Designing a minibinder against acyl carrier protein

The binder covers a largely helical surface of a bacterial acyl carrier protein, where leucine, valine and methionine side chains lie among aspartates and glutamates, with loops at the edges. All structures and outcomes here are computed predictions, and none has been tested at the bench.

Target sequence: MNHERVFMLNKIKSAIAKQLSLDVSEVHDDSLIIDDLGADSLDAVELLMELEDQFGVSIPDEDVSELKTVLDIDHYIELKRNENRGNL

Starting binder, 64 residues: SDEERILRAVRKLKEFRADLRAAGIVDTEAGKRALRSLTQRLADILNKRGVDITFEQLEALVLA

Two binder helices make the contacts. On helix 1, Arg5, Arg8, Arg11 and Lys12 form salt bridges among target Glu52, Asp53 and Asp61. On helix 2, Leu38, Arg41 and Leu42 gather around the target's own Leu42, while binder Ile45, Lys48 and Arg49 cover the target from Glu46 to Asp53. Each mutant is compared with the parent sequence, meaning the best design so far.

Should the binder carry Leu7→Lys, its predicted affinity will hold steady. This helix 1 leucine has no lasting target contact, whereas lysine pairs with target Glu62. The added salt bridge brings no clear benefit, and leucine stays.

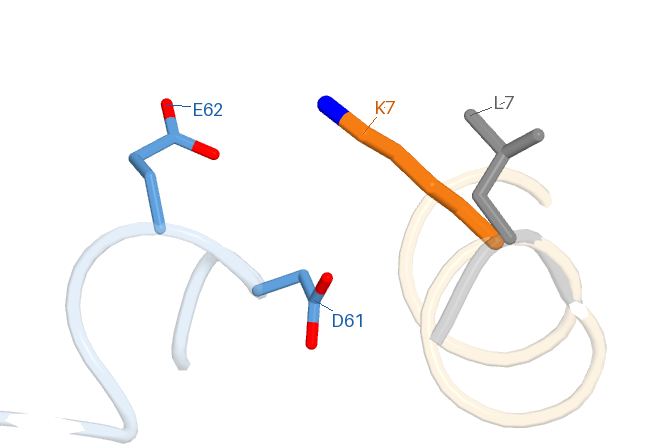
Leu7→Lys near target Asp61 and Glu62, with the old binder laid onto the new pose, the old side chain gray, the new orange and target residues blue. Throughout, dashed lines are the polar contacts of just the one model drawn; some don't hold up in repeat predictions, and the text doesn't count them.

For the Arg41→Met mutant, computed affinity declines. Arginine rests against target Leu42, but the mutant cannot be placed reliably, so its contacts offer no explanation. The parent sequence keeps arginine.

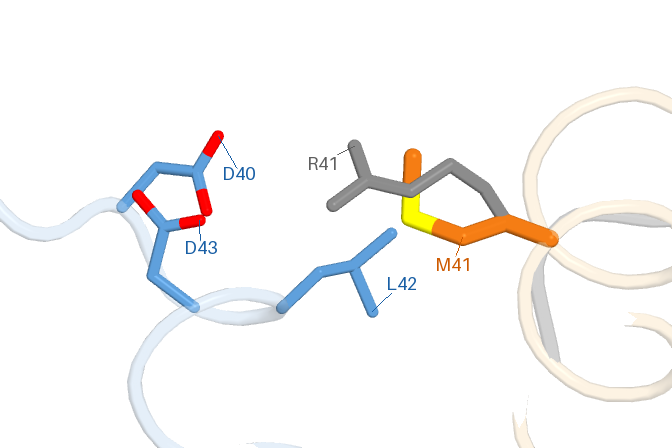
Arg41→Met, laid onto the earlier pose, with target Asp40, Leu42 and Asp43.

The next substitution is Lys12→Ala: modelled binding holds. Alanine gives up lysine's contact with target Val45 and its salt bridge to Asp61. Helix 2 meanwhile gains contacts with target Leu42, Val45 and Glu46, which may compensate. The substitution is not taken up.

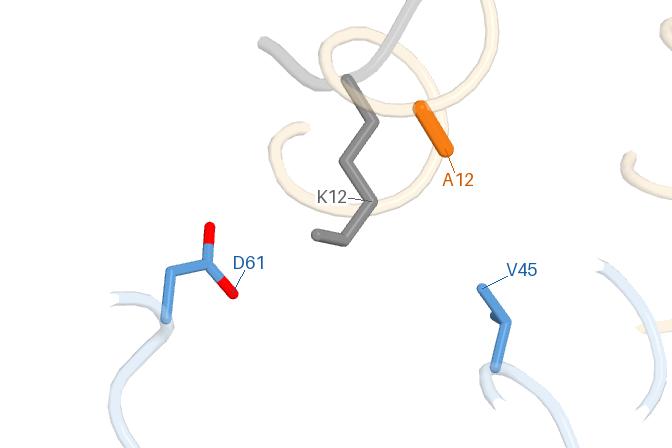
Lys12→Ala beside target Val45 and Asp61.

Should the binder carry Leu42→Gly, its affinity is predicted to rise. Leucine presses against target Leu42, which glycine only grazes, but binder Arg8 now reaches target Val45 and binder Arg41 pairs with target Asp43. Removing bulk probably lets the helices settle better. Glycine enters the parent sequence.

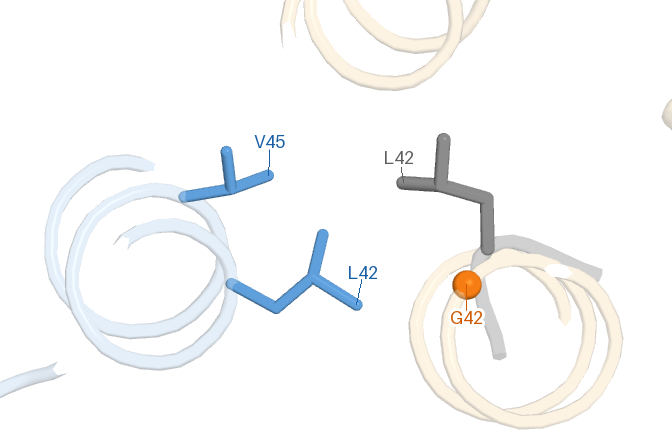
Binder Leu42→Gly opposite target Leu42 and Val45.

For the Leu38→Glu mutant, expected affinity is about unchanged. Glutamate preserves the contact with target Leu42, and binder Leu46 picks up target Met49. However, the new carboxylate lies near target Asp40, and repulsion may cancel any gain. Glutamate is set aside.

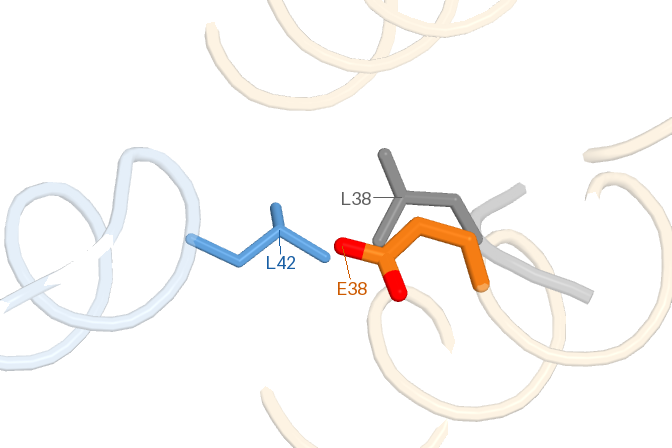
Leu38→Glu beside target Leu42.

With Arg41→Lys, predicted binding holds. In this parent sequence, arginine bridges to target Asp40 and Asp43 while leaning on Leu42, and lysine does the same. Either positive group on a long aliphatic stem appears to serve, and arginine remains.

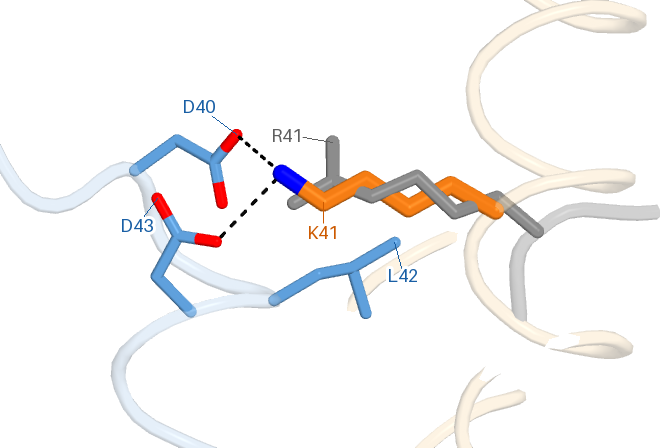
Arg41→Lys with target Asp40, Leu42 and Asp43.

Should the binder carry Arg49→Phe, its modelled affinity will rise. The salt bridges to target Glu50 and Asp53 go, while the ring keeps the packing against Met49 and Glu50 and adds Glu46. Covering methionine and the glutamates' carbon stems seems worth more here than pairing charges. Phenylalanine is carried forward.

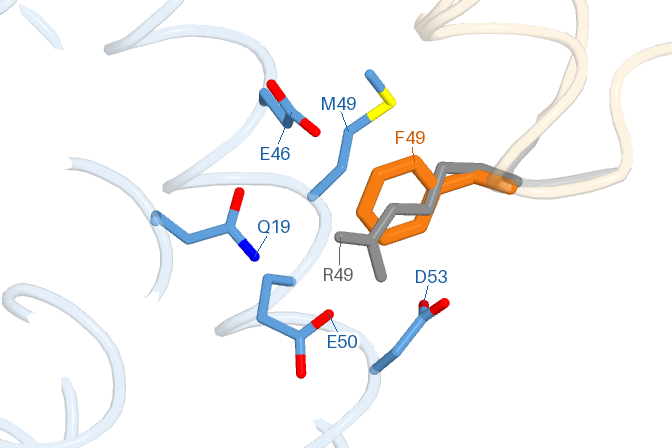
Arg49→Phe among target Gln19, Glu46, Met49, Glu50 and Asp53.

For the Arg8→Met mutant, predicted affinity improves. Arginine touches target Val45, bridges to Asp61 and hydrogen-bonds to the Ile59 backbone. Methionine nestles among target Val45, Leu48, Asp61 and Val64, a mostly nonpolar patch that plausibly suits it better. Binder Glu4 also gains contact with target Pro60 and a hydrogen bond to the Asp61 backbone, and binder Leu7 meets that aspartate. Methionine is kept.

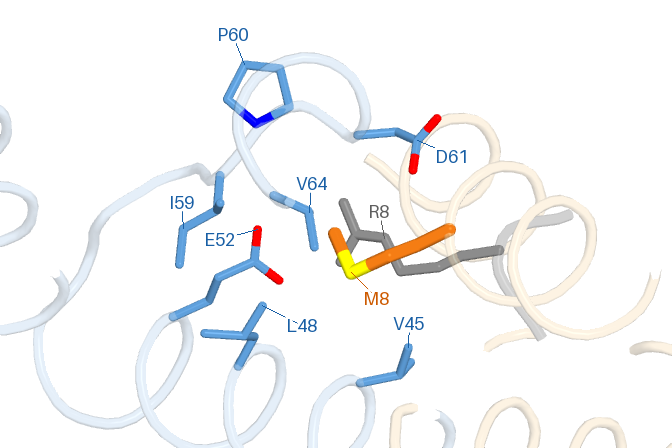
Arg8→Met with target Val45, Leu48, Ile59, Asp61 and Val64.

The next substitution is Leu38→Gln: computed binding improves. Both side chains lie against target Leu42, and binder Lys12 gains a contact with target Val45. A neutral polar group may suit this acidic edge, though the contacts explain little. Glutamine joins the parent sequence.

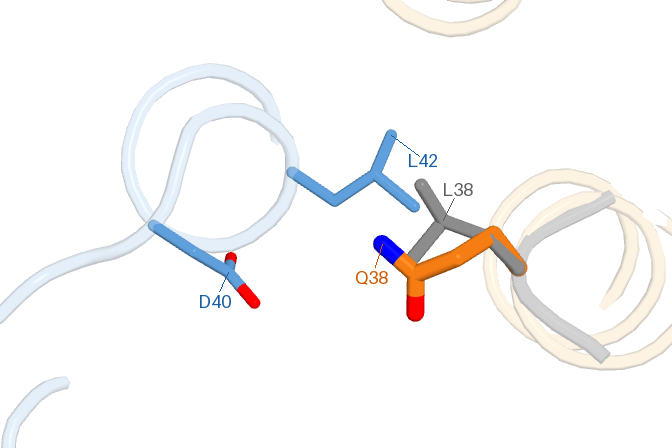
Leu38→Gln beside target Asp40 and Leu42.

Should the binder carry Phe49→Lys, its affinity is expected to fall. Lysine restores salt bridges to target Glu50 and Asp53, but of the ring's packing partners it retains only Met49, which binder Ile45 no longer touches. Nonpolar coverage again seems to outweigh charge, and phenylalanine stays.

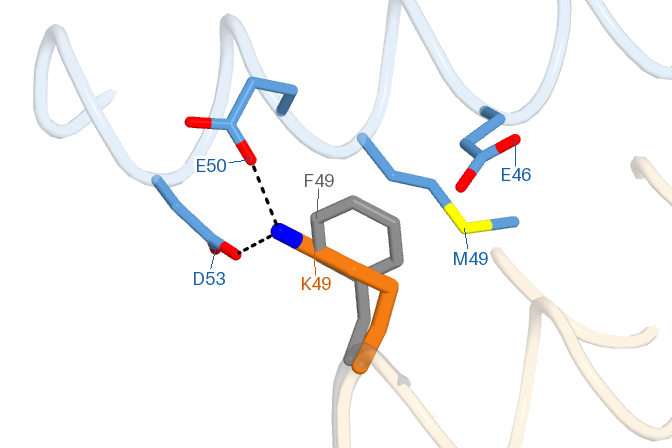
Phe49→Lys with target Glu46, Met49, Glu50 and Asp53.

For the Arg5→Leu mutant, predicted affinity declines sharply. Leucine still touches target Met49 but loses arginine's hydrogen bond to that backbone and its salt bridges to Glu52 and Asp53. Binder Glu4 and Leu7 also lose contacts with target Asp61, as does binder Ile45 with target Leu42. Arginine appears to anchor the wider interface and is retained.

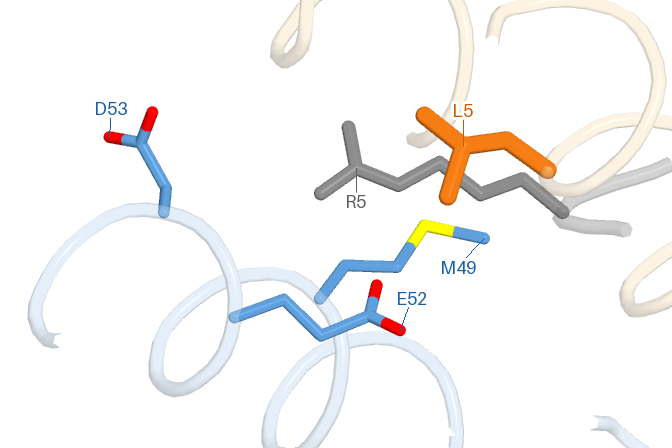
Arg5→Leu facing target Met49, Glu52 and Asp53.

With Lys12→Ala, now made in the current parent sequence, modelled binding improves. Here lysine lies against target Ser41 and Val45 without a salt bridge. Alanine fits against target Ser41 and Leu42, and binder Met8 gains target Ile59. With no charge pair to sacrifice this time, a small side chain may simply fit more snugly. Alanine is adopted.

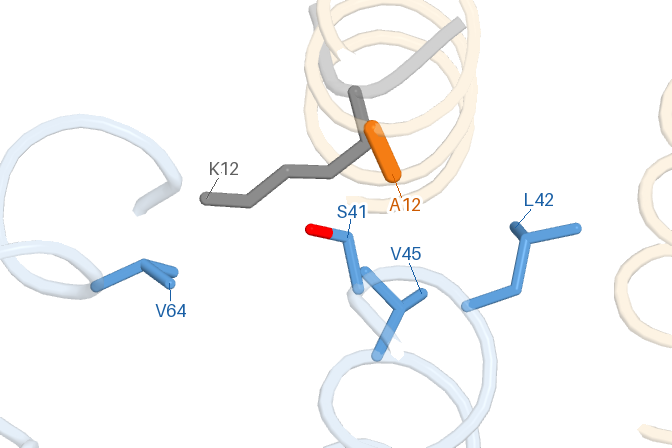
Lys12→Ala with target Ser41, Leu42, Val45 and Val64.

Should the binder carry Met8→Arg, its computed affinity will fall steeply. Arginine bridges to target Glu52 and Asp61 and hydrogen-bonds to the Ile59 backbone, but forfeits methionine's packing against Ile59 and Val64. Binder Glu4 and Leu7 also release the target's Pro60–Asp61 loop. The charge pairs apparently cannot repay these losses, so methionine stays.

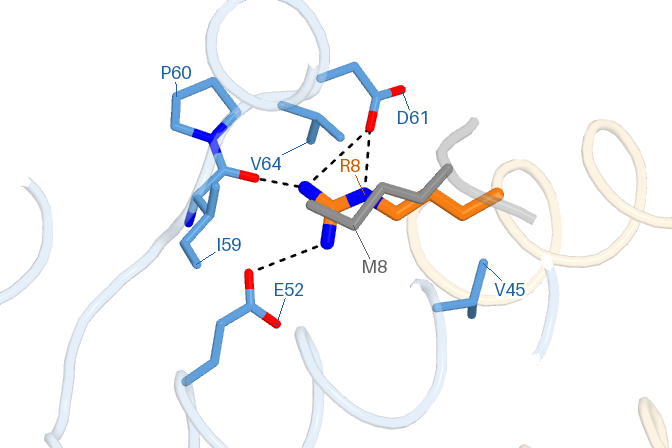
Met8→Arg among target Val45, Glu52, Ile59, Pro60, Asp61 and Val64.

For the Gln38→Arg mutant, predicted affinity holds steady. Glutamine by now hydrogen-bonds to target Asp40. Arginine makes a salt bridge there and touches target Leu42, which binder Ala12 lets go. The exchange looks even, and glutamine remains.

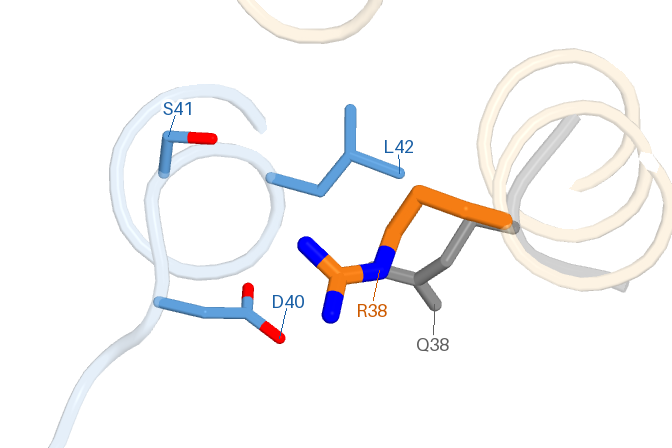
Gln38→Arg beside target Asp40, Ser41 and Leu42.

The next substitution is Gly42→Tyr: modelled binding worsens. Where glycine makes only glancing contact, tyrosine lies on target Leu42 and Val45 and hydrogen-bonds to the Leu42 backbone. Yet binder Met8 loses target Val45, and binder Ala12 loses target Ser41 and Leu42, suggesting that the ring props helix 1 away. Glycine is kept.

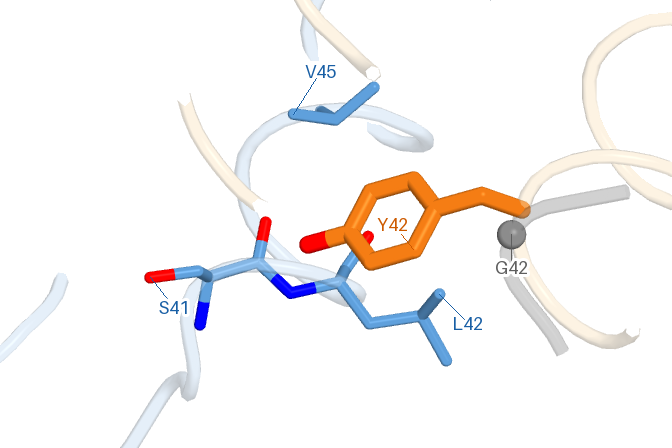
Gly42→Tyr opposite target Ser41, Leu42 and Val45.

Should the binder carry Leu13→Ile, its expected affinity will stay about level. Leucine reaches target Leu42 from helix 1, while isoleucine makes no persistent contact, so that touch probably contributes little. The parent sequence is unchanged.

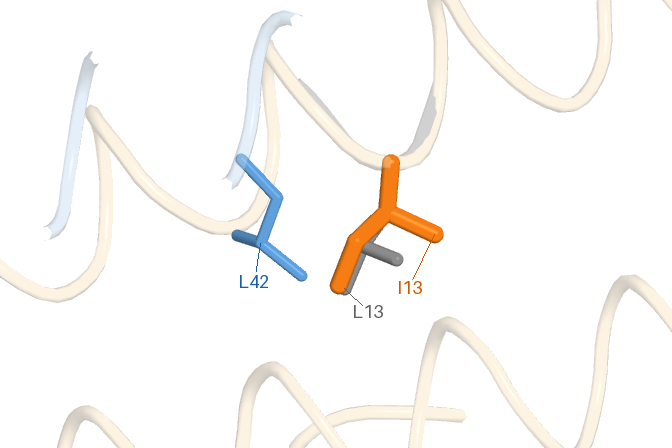
Leu13→Ile near target Leu42.

For the Ala9→Val mutant, computed affinity holds steady. This helix 1 alanine only brushes target Leu42 and Val45, and valine merely extends that light contact to Met49. The added methyl groups seem to bury little, and alanine stays.

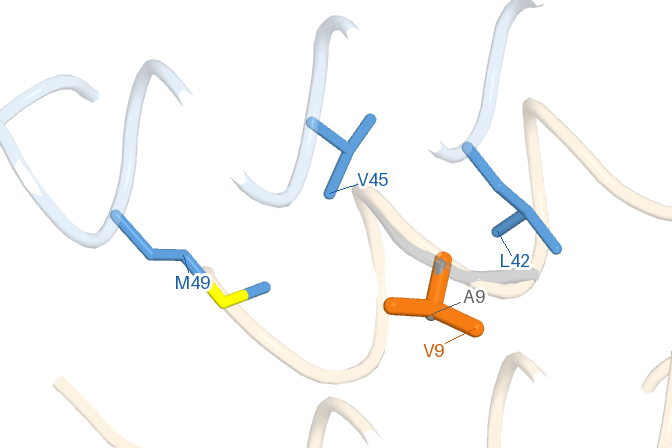
Ala9→Val with target Leu42, Val45 and Met49.

The best design of the series carries Arg8→Met + Lys12→Ala + Leu38→Gln + Leu42→Gly + Arg49→Phe. It is predicted to bind far better than the start, with a confidently modelled interface.

Final sequence: SDEERILMAVRALKEFRADLRAAGIVDTEAGKRALRSQTQRGADILNKFGVDITFEQLEALVLA

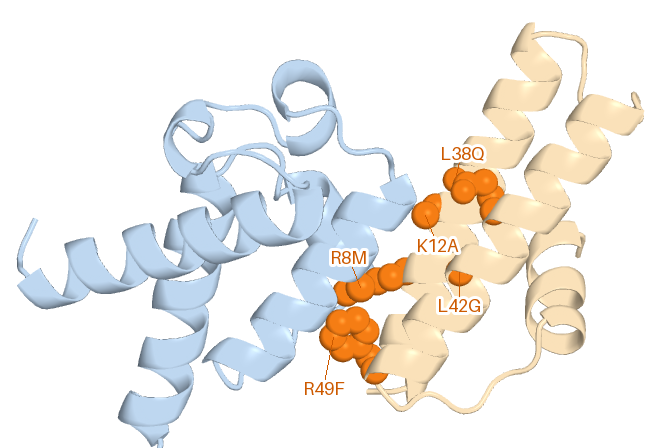
The final complex, with the target pale blue, the binder pale orange and side chains that differ from the start as orange spheres.

Against this target, the predictions favor a binder that covers the nonpolar patches and places positive charge selectively. Binder position 5 wants arginine, paired with target Glu52 and Asp53, and binder position 41 takes arginine or lysine beside target Asp40 and Asp43. Binder Met8 suits the patch around target Val45, Ile59 and Val64, and binder Phe49 covers target Met49. Binder positions 12 and 42 do best small, apparently leaving room for target Leu42, while glutamine or arginine serves at binder position 38. Binder Glu4, Arg11, Glu15, Ile45 and Lys48 also make contacts, but their preferences are untested.

The things to avoid, by these predictions, are nonpolar replacements at binder positions 5 and 41, bulk at 42, and trading the packing at 8 or 49 for salt bridges, however inviting the acidic surface looks.